The target was a DUF2294 domain-containing protein from the Terrabacteria group.

Target sequence: MSKISIATEQLEKILSPKIKSIYKKQLEHQLSNISYRLFERTLVVILEGTVTPPEQLLKQSNCQQLAEQVRRAIDRIIQPQIKTTIEEAMNVKVIDFLSDTTIDTNRTAAIAIFEFHPKTDSDEK

Starting binder sequence: MSKEAELVMKITGPDGSKIRFELYYRPDPDDPDEFVVIIKVTDLNTGKSGSITLYISEEDFIKLVDALFREREELEEERRRREEER

Folding the sequences together gives this model.
Amino acid sequence: MSKISIATEQLEKILSPKIKSIYKKQLEHQLSNISYRLFERTLVVILEGTVTPPEQLLKQSNCQQLAEQVRRAIDRIIQPQIKTTIEEAMNVKVIDFLSDTTIDTNRTAAIAIFEFHPKTDSDEK
Amino acid sequence: MSKEAELVMKITGPDGSKIRFELYYRPDPDDPDEFVVIIKVTDLNTGKSGSITLYISEEDFIKLVDALFREREELEEERRRREEER
């Protein structure tokens, strides 16, 4: 239990500022929270507050298909940068990157599968 | 003189709602490889709007446009293909 908690704090320290900067610089958009879970070769990233004002309006106006279209367009630009940020900051190679956004709950989930087990401070002994 | 481009679409929802979708873009005058892109959506029944400004490379702008409009092109192509099979 404590190992998972320690790894999460390390991930927040090295990843969150960089990921938040992508949204701030390229979209002028502020995320509300980013959460991480690392197990074996898998990193799960949960981003809160990723839905943008035009998407919210489209959802409110019962135009779900267009809201999802805008979301896919934004994610096509942003998600590869999140993948690269993970690779560079953790010094890993990501062999699979999967992501999706739930507009109703304003949440994006991303799953990164690594080629090898990532090293953590607790593993470096 | 300026070659700024825009796309404006009006969309009628299943309940009769009307949406104005606008995409504006221009090259950044200080960096010709970057674009300032604005997506603006307005609910014409209520007058409410939501917009976002993107500061992205030309490469990412091309990806954005492709993703926004690929689904429409695929639906039009499939509809045309079905008509040709008759």

All structures and binding outcomes here were predicted by computation, and none was measured.

## Variant 1

The binder mutations were isoleucine 52 to valine in strand 4 and arginine 70 to alanine in the helix. Ile52 had rested against target Leu27, Thr52 and Pro54, while Arg70 lay near the like-charged target Arg76.

The pair was predicted to be tolerated, and the starting design remained the reference, the best so far. Val52 kept the same partners. Any relief of repulsion may have been offset by losing the salt bridge from binder Asp66 to target Arg76.

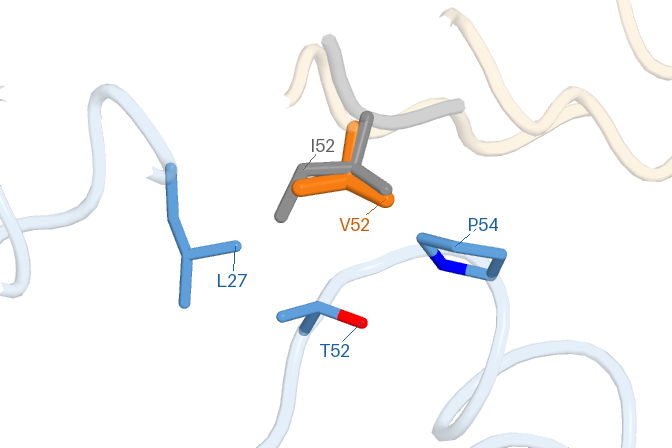
Isoleucine 52 to valine, with the old side chain gray, the new one orange, and target Leu27, Thr52 and Pro54 blue. Throughout, dashed lines are the polar contacts of just the one model drawn; the description keeps to bonds found in a majority of the models.

## Variant 2

Serine 17 to isoleucine in strand 2 accompanied glutamate 71 to leucine in the helix. Ser17 had hydrogen-bonded to the backbone of target Ser61, and Glu71 had formed a salt bridge with target Arg72.

The variant was level with the reference by the score and was not kept. Ile17 touched target Ser61, and Leu71 met target Gln65 and Leu66, so packing perhaps compensated for the lost polar bonds.

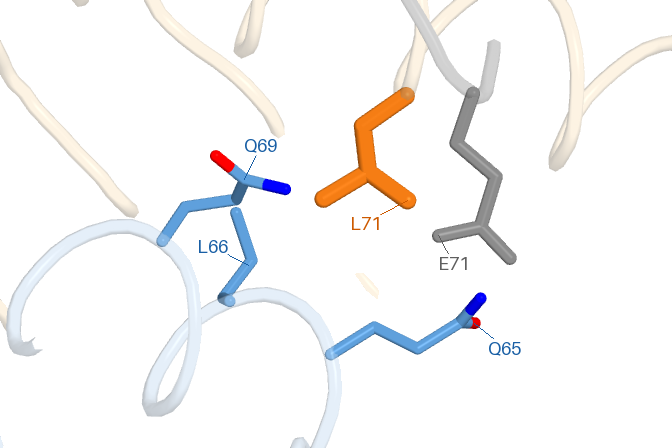
Glutamate 71 to leucine beside target Gln65, Leu66 and Gln69, with the old binder overlaid on the new pose.

## Variant 3

Isoleucine 52 to valine returned, with leucine 64 to phenylalanine in the helix. Ile52 had contacted target Leu27, Thr52 and Pro54, and Leu64 target Ala73 and Ile77.

This combination was predicted to stabilize the complex and became the reference. Val52 held its contacts, while Phe64 additionally reached target Ile74. The larger ring plausibly covered this nonpolar patch better, although it was never tested alone.

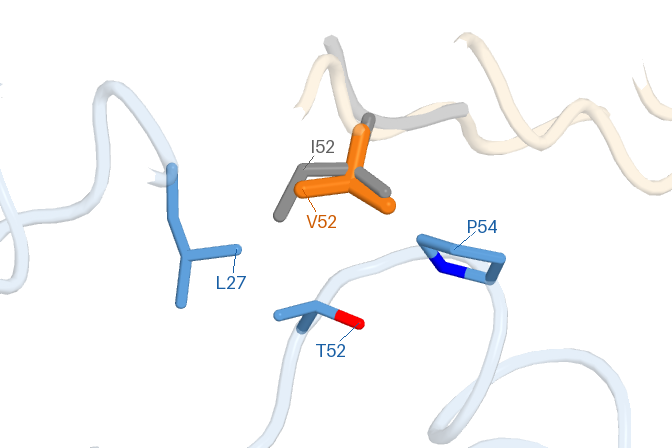
Isoleucine 52 to valine against target Leu27, Thr52 and Pro54.

## Variant 4

Tyrosine 55 to arginine in strand 4 was paired with glutamate 71 to threonine. Tyr55 had made a backbone-to-backbone hydrogen bond with target Gln26 and also bonded to target Glu28. In this reference, Glu71 hydrogen-bonded to target Gln65.

The mutations were predicted to be tolerated, leaving the reference unchanged. Arg55 kept the backbone bond and formed a salt bridge with target Glu28, while Thr71 had no lasting contact. Backbone pairing probably depended little on the side chain.

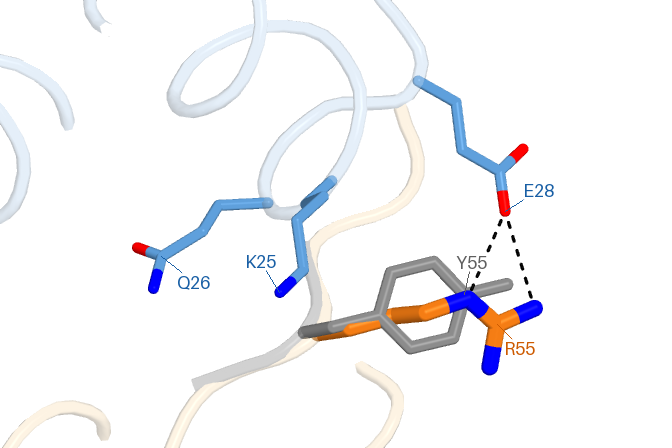
Tyrosine 55 to arginine near target Lys25, Gln26 and Glu28.

## Variant 5

This variant combined glutamate 34 to threonine in strand 3 with leucine 68 to phenylalanine in the helix. Glu34 had no regular partner, whereas Leu68 touched target Gln69, Val70 and Ala73.

The predicted effect was neutral, and neither mutation was retained. Thr34 stayed unengaged, and Phe68 added target Leu66 to the existing contacts without evident benefit.

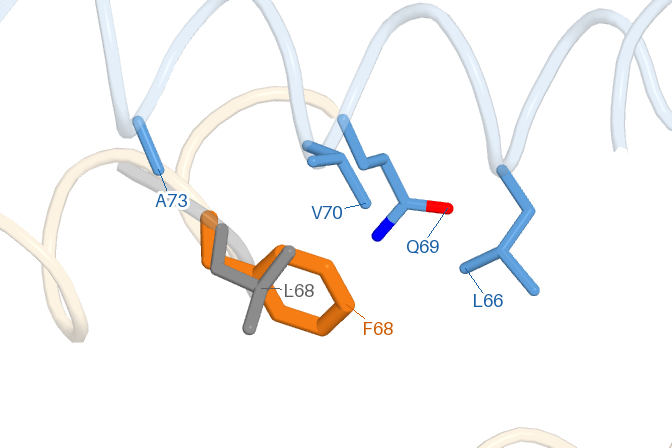
Leucine 68 to phenylalanine among target Leu66, Gln69, Val70 and Ala73.

## Variant 6

Serine 51 to threonine in strand 4 came with phenylalanine 69 to asparagine in the helix. Ser51 had only grazed target Pro53 and Pro54, as Phe69 had target Gln69.

The pair was predicted to be advantageous and was carried forward. Thr51 remained peripheral and Asn69 made no persistent contact, so their own contacts did not explain the gain. Elsewhere, binder Leu54 and Ile56 reached target Ile77, possibly reflecting a subtle resettling.

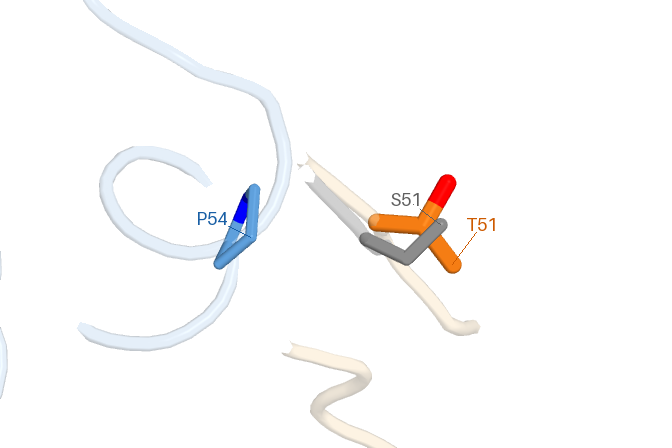
Serine 51 to threonine near target Pro54.

## Variant 7

The mutations were valine 41 to methionine in strand 3 and threonine 51 to isoleucine. Val41 had nestled against target Pro54, Leu57 and Leu58, while Thr51 skimmed target Pro53 and Pro54.

The variant was predicted to be severely damaging and was dropped. Met41 lost target Leu57, binder Phe21 and Ile39 also lost packing, and Ile51 stayed marginal. The longer methionine may have fitted poorly in a space suited to valine.

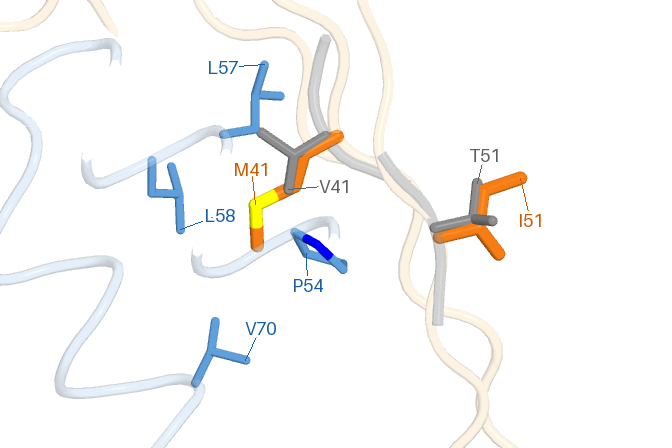
Valine 41 to methionine and threonine 51 to isoleucine, with target Pro54, Leu57, Leu58 and Val70.

## Variant 8

Isoleucine 19 to valine in strand 2 joined valine 52 to leucine. Ile19 had lightly brushed target Leu58, Ser61 and Cys63, and Val52 had leaned on target Thr52 and Pro54.

By the score this roughly matched the reference, which stayed. Val19 remained marginal, while Leu52 added target Leu27 and Ile74. Position 52 appeared to accept several branched nonpolar residues.

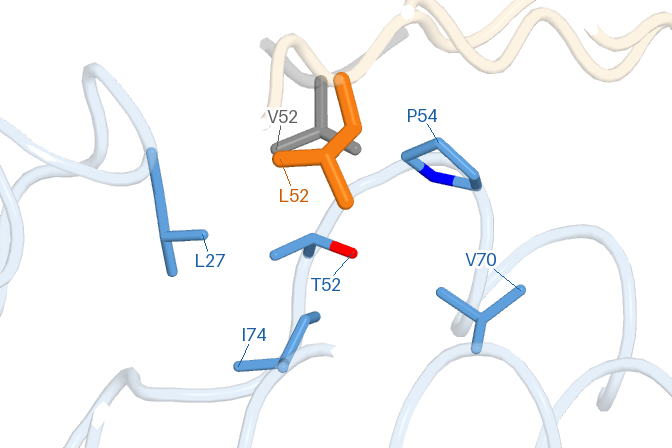
Valine 52 to leucine among target Leu27, Thr52, Pro54, Val70 and Ile74.

## Variant 9

Strand 3 received threonine 42 to tyrosine and aspartate 43 to histidine. Thr42 had scarcely reached target Leu57, and Asp43 had hydrogen-bonded to target Ser61.

The pair was predicted to be tolerated but was not adopted. Tyr42 stayed at the fringe, and His43 lay against target Leu57, perhaps making up for the missing hydrogen bond.

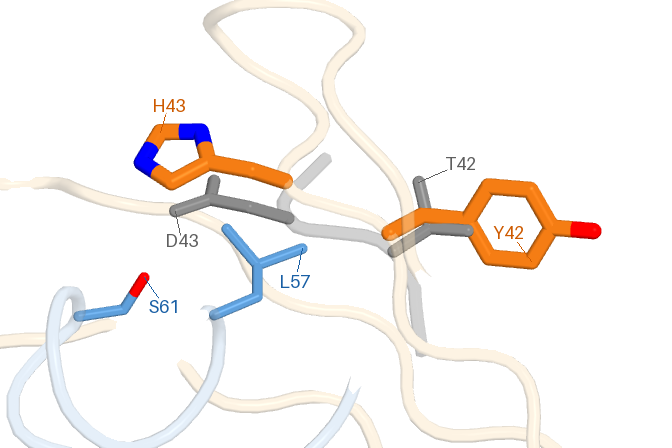
Aspartate 43 to histidine and threonine 42 to tyrosine beside target Leu57 and Ser61.

## Variant 10

Valine 41 to tyrosine was tried with phenylalanine 64 to methionine. Val41 had touched target Pro54, Leu57 and Leu58, and Phe64 by now covered target Gln69, Val70 and Ala73.

These mutations were predicted to destabilize the complex greatly and were discarded. The binder shifted, leaving Tyr41 on target Pro53, Pro54 and Leu57, and Met64 on target Val70 alone. Crowding at position 41, loss of the ring at 64, or both could have been responsible.

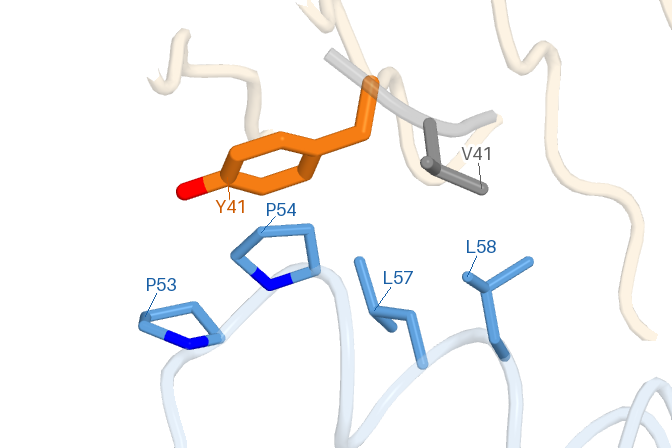
Valine 41 to tyrosine with target Pro53, Pro54, Leu57 and Leu58.

## Variant 11

Leucine 54 to asparagine in strand 4 accompanied glutamate 74 to phenylalanine in the helix. Leu54 had contacted target Leu27 and Ile77, while Glu74 had no consistent partner.

The variant was far inferior by the score, so the reference stood. Asn54 hydrogen-bonded to target Gln26 and kept target Leu27 but lost target Ile77, and Phe74 remained unengaged. Placing a polar amide among nonpolar side chains was the likelier cost.

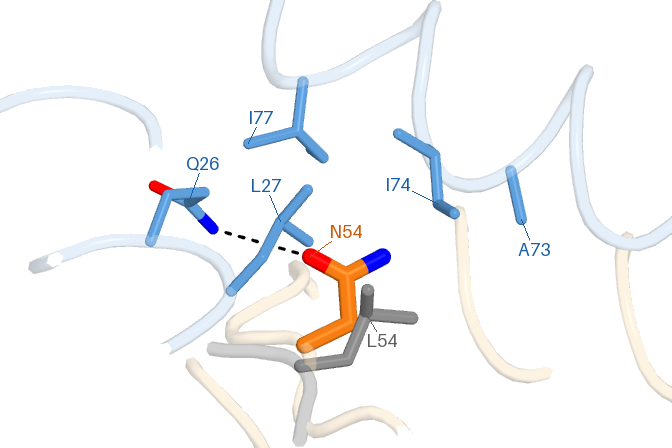
Leucine 54 to asparagine amid target Gln26, Leu27, Ala73, Ile74 and Ile77.

## Variant 12

The sole mutation was isoleucine 39 to leucine in strand 3, where Ile39 had touched target Pro54.

It was superior by the score and became the reference. Leu39 spanned target Pro54 and Val70, while binder Phe21 traded target Val70 for Leu66. Moving the branch point farther from the backbone probably improved the fit without adding volume.

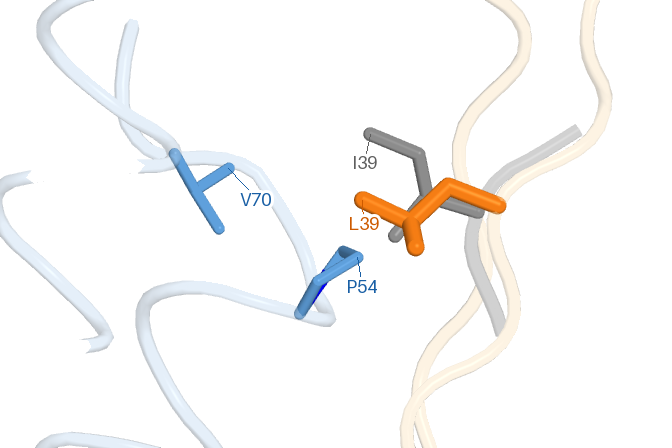
Isoleucine 39 to leucine with target Pro54 and Val70.

## Variant 13

Isoleucine 19 to phenylalanine was combined with glutamate 71 to glutamine. Ile19 had met target Cys63, and Glu71 had lain against target Leu66 and Gln69, hydrogen-bonding to the latter.

The changes were predicted to be tolerated and were not kept. Phe19 added target Leu58 and Ser61, though binder Asp15 and Ser17 lost hydrogen bonds. Gln71 preserved the bond to target Gln69, suggesting that charge was dispensable there.

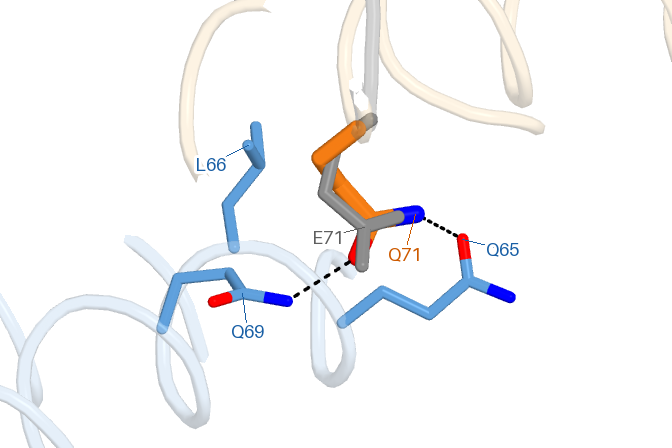
Glutamate 71 to glutamine beside target Gln65, Leu66 and Gln69.

## Variant 14

The helix received leucine 68 to phenylalanine and glutamate 71 to alanine. Leu68 now only brushed target Leu66 and Gln69, both of which Glu71 engaged more closely.

The pair was predicted to be strongly damaging and was rejected. Phe68 found no stable partner, and Ala71 touched only target Gln69, without the hydrogen bond. Earlier references had tolerated both Phe68 and lost contacts at position 71, so the penalty probably depended on the combination or the newer interface.

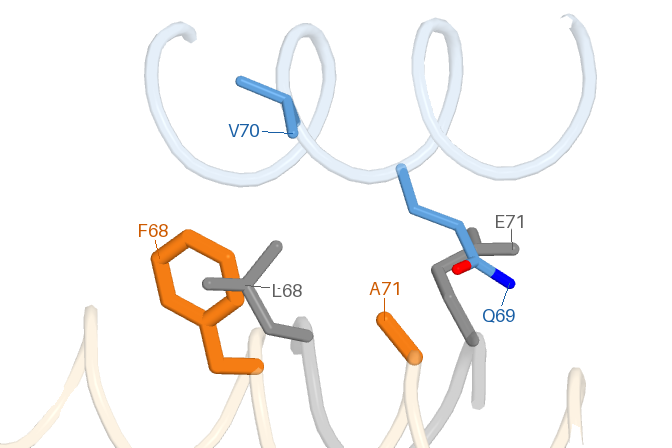
Glutamate 71 to alanine and leucine 68 to phenylalanine near target Gln69 and Val70, with the old binder overlaid on the new pose.

## Variant 15

The sole mutation was leucine 39 to phenylalanine, where Leu39 had bridged target Pro54 and Val70.

It was predicted to destabilize the complex substantially, and leucine stayed. Phe39 kept both partners, but hydrogen bonds from binder Asp15 to target Asn62 and binder Glu71 to target Gln69 disappeared. The ring may have been too bulky for the surfaces to close.

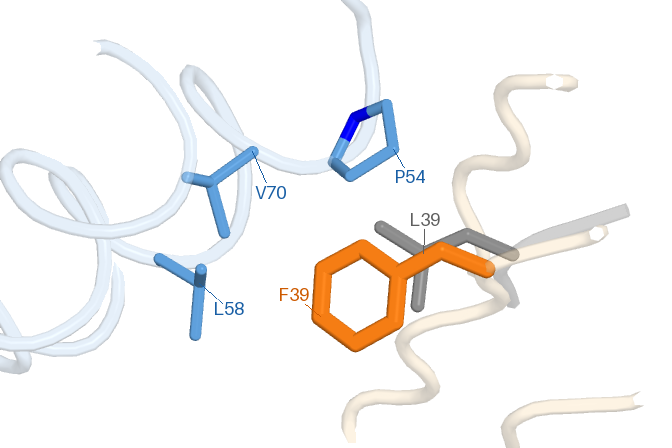
Leucine 39 to phenylalanine with target Pro54, Leu58 and Val70.

## Variant 16

Glycine 50 to isoleucine in strand 4 came with glutamate 71 to serine. Gly50 had been just within reach of target Pro53, Pro54 and Leu57, while Glu71 engaged target Leu66 and Gln69.

The variant was greatly inferior by the score and was set aside. Its placement on the target was too uncertain to assign contacts. Added bulk at position 50 and shorter reach at 71 were both possible causes.

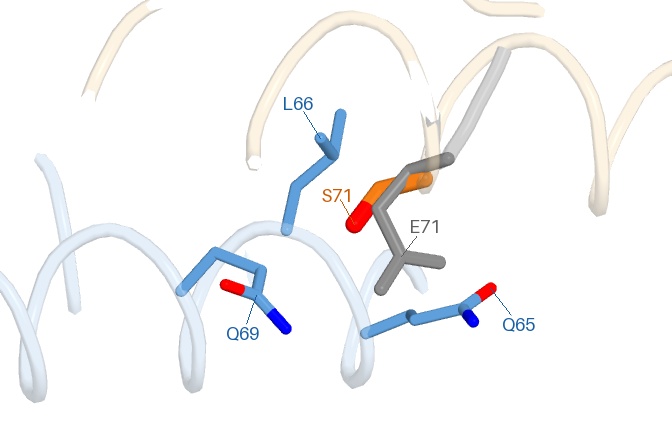
Glutamate 71 to serine with target Gln65, Leu66 and Gln69.

## Variant 17

Serine 17 to tyrosine was paired with glutamate 34 to glutamine. Ser17 had hydrogen-bonded to the backbone of target Ser61, and Glu34 had grazed target Gln26.

The predicted effect was neutral, and the reference held. Tyr17 settled on target Cys63 while Gln34 stayed peripheral, so new packing may have balanced lost hydrogen bonding.

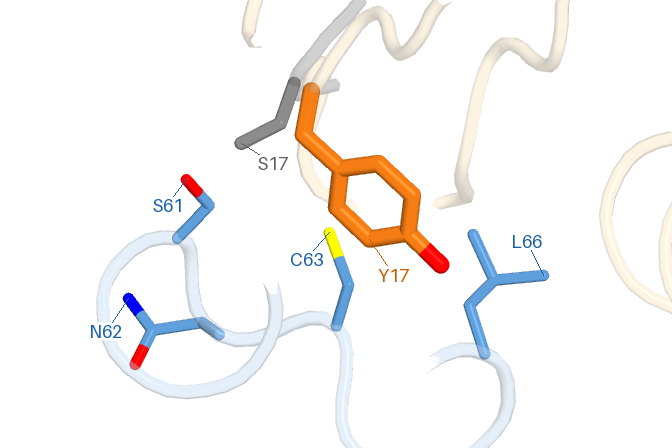
Serine 17 to tyrosine near target Ser61, Asn62, Cys63 and Leu66.

## Final design

Variant 12 was the best overall and far superior to the start by the score, with a confidently predicted interface. It carried isoleucine 39 to leucine, serine 51 to threonine, isoleucine 52 to valine, leucine 64 to phenylalanine and phenylalanine 69 to asparagine.

Final binder sequence: MSKEAELVMKITGPDGSKIRFELYYRPDPDDPDEFVVILKVTDLNTGKSGTVTLYISEEDFIKFVDALNREREELEEERRRREEER

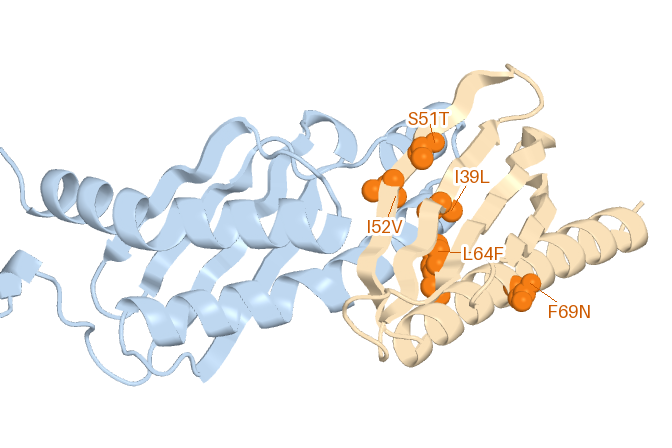
The final complex, with the target pale blue, the binder pale orange and side chains differing from the start as orange spheres.

The predictions favored a closely fitted nonpolar core: leucine at binder position 39 across target Pro54 and Val70, and a compact valine at 41 against target Pro54, Leu57 and Leu58. They also favored aliphatic residues at binder positions 52 and 54, and phenylalanine at 64 over target Val70 and Ala73. Only position 39 was tested in isolation.

Around that core, the favored designs kept the backbone bond from binder position 55 to target Gln26. In the final interface, glutamate or glutamine at binder position 71 could reach target Gln69, while binder positions 17 and 19 accepted larger residues. The predictions argued against phenylalanine at 39 and, less certainly because the mutations were paired, against bulk at 41 or 50, a polar residue at 54, and a very short side chain at 71.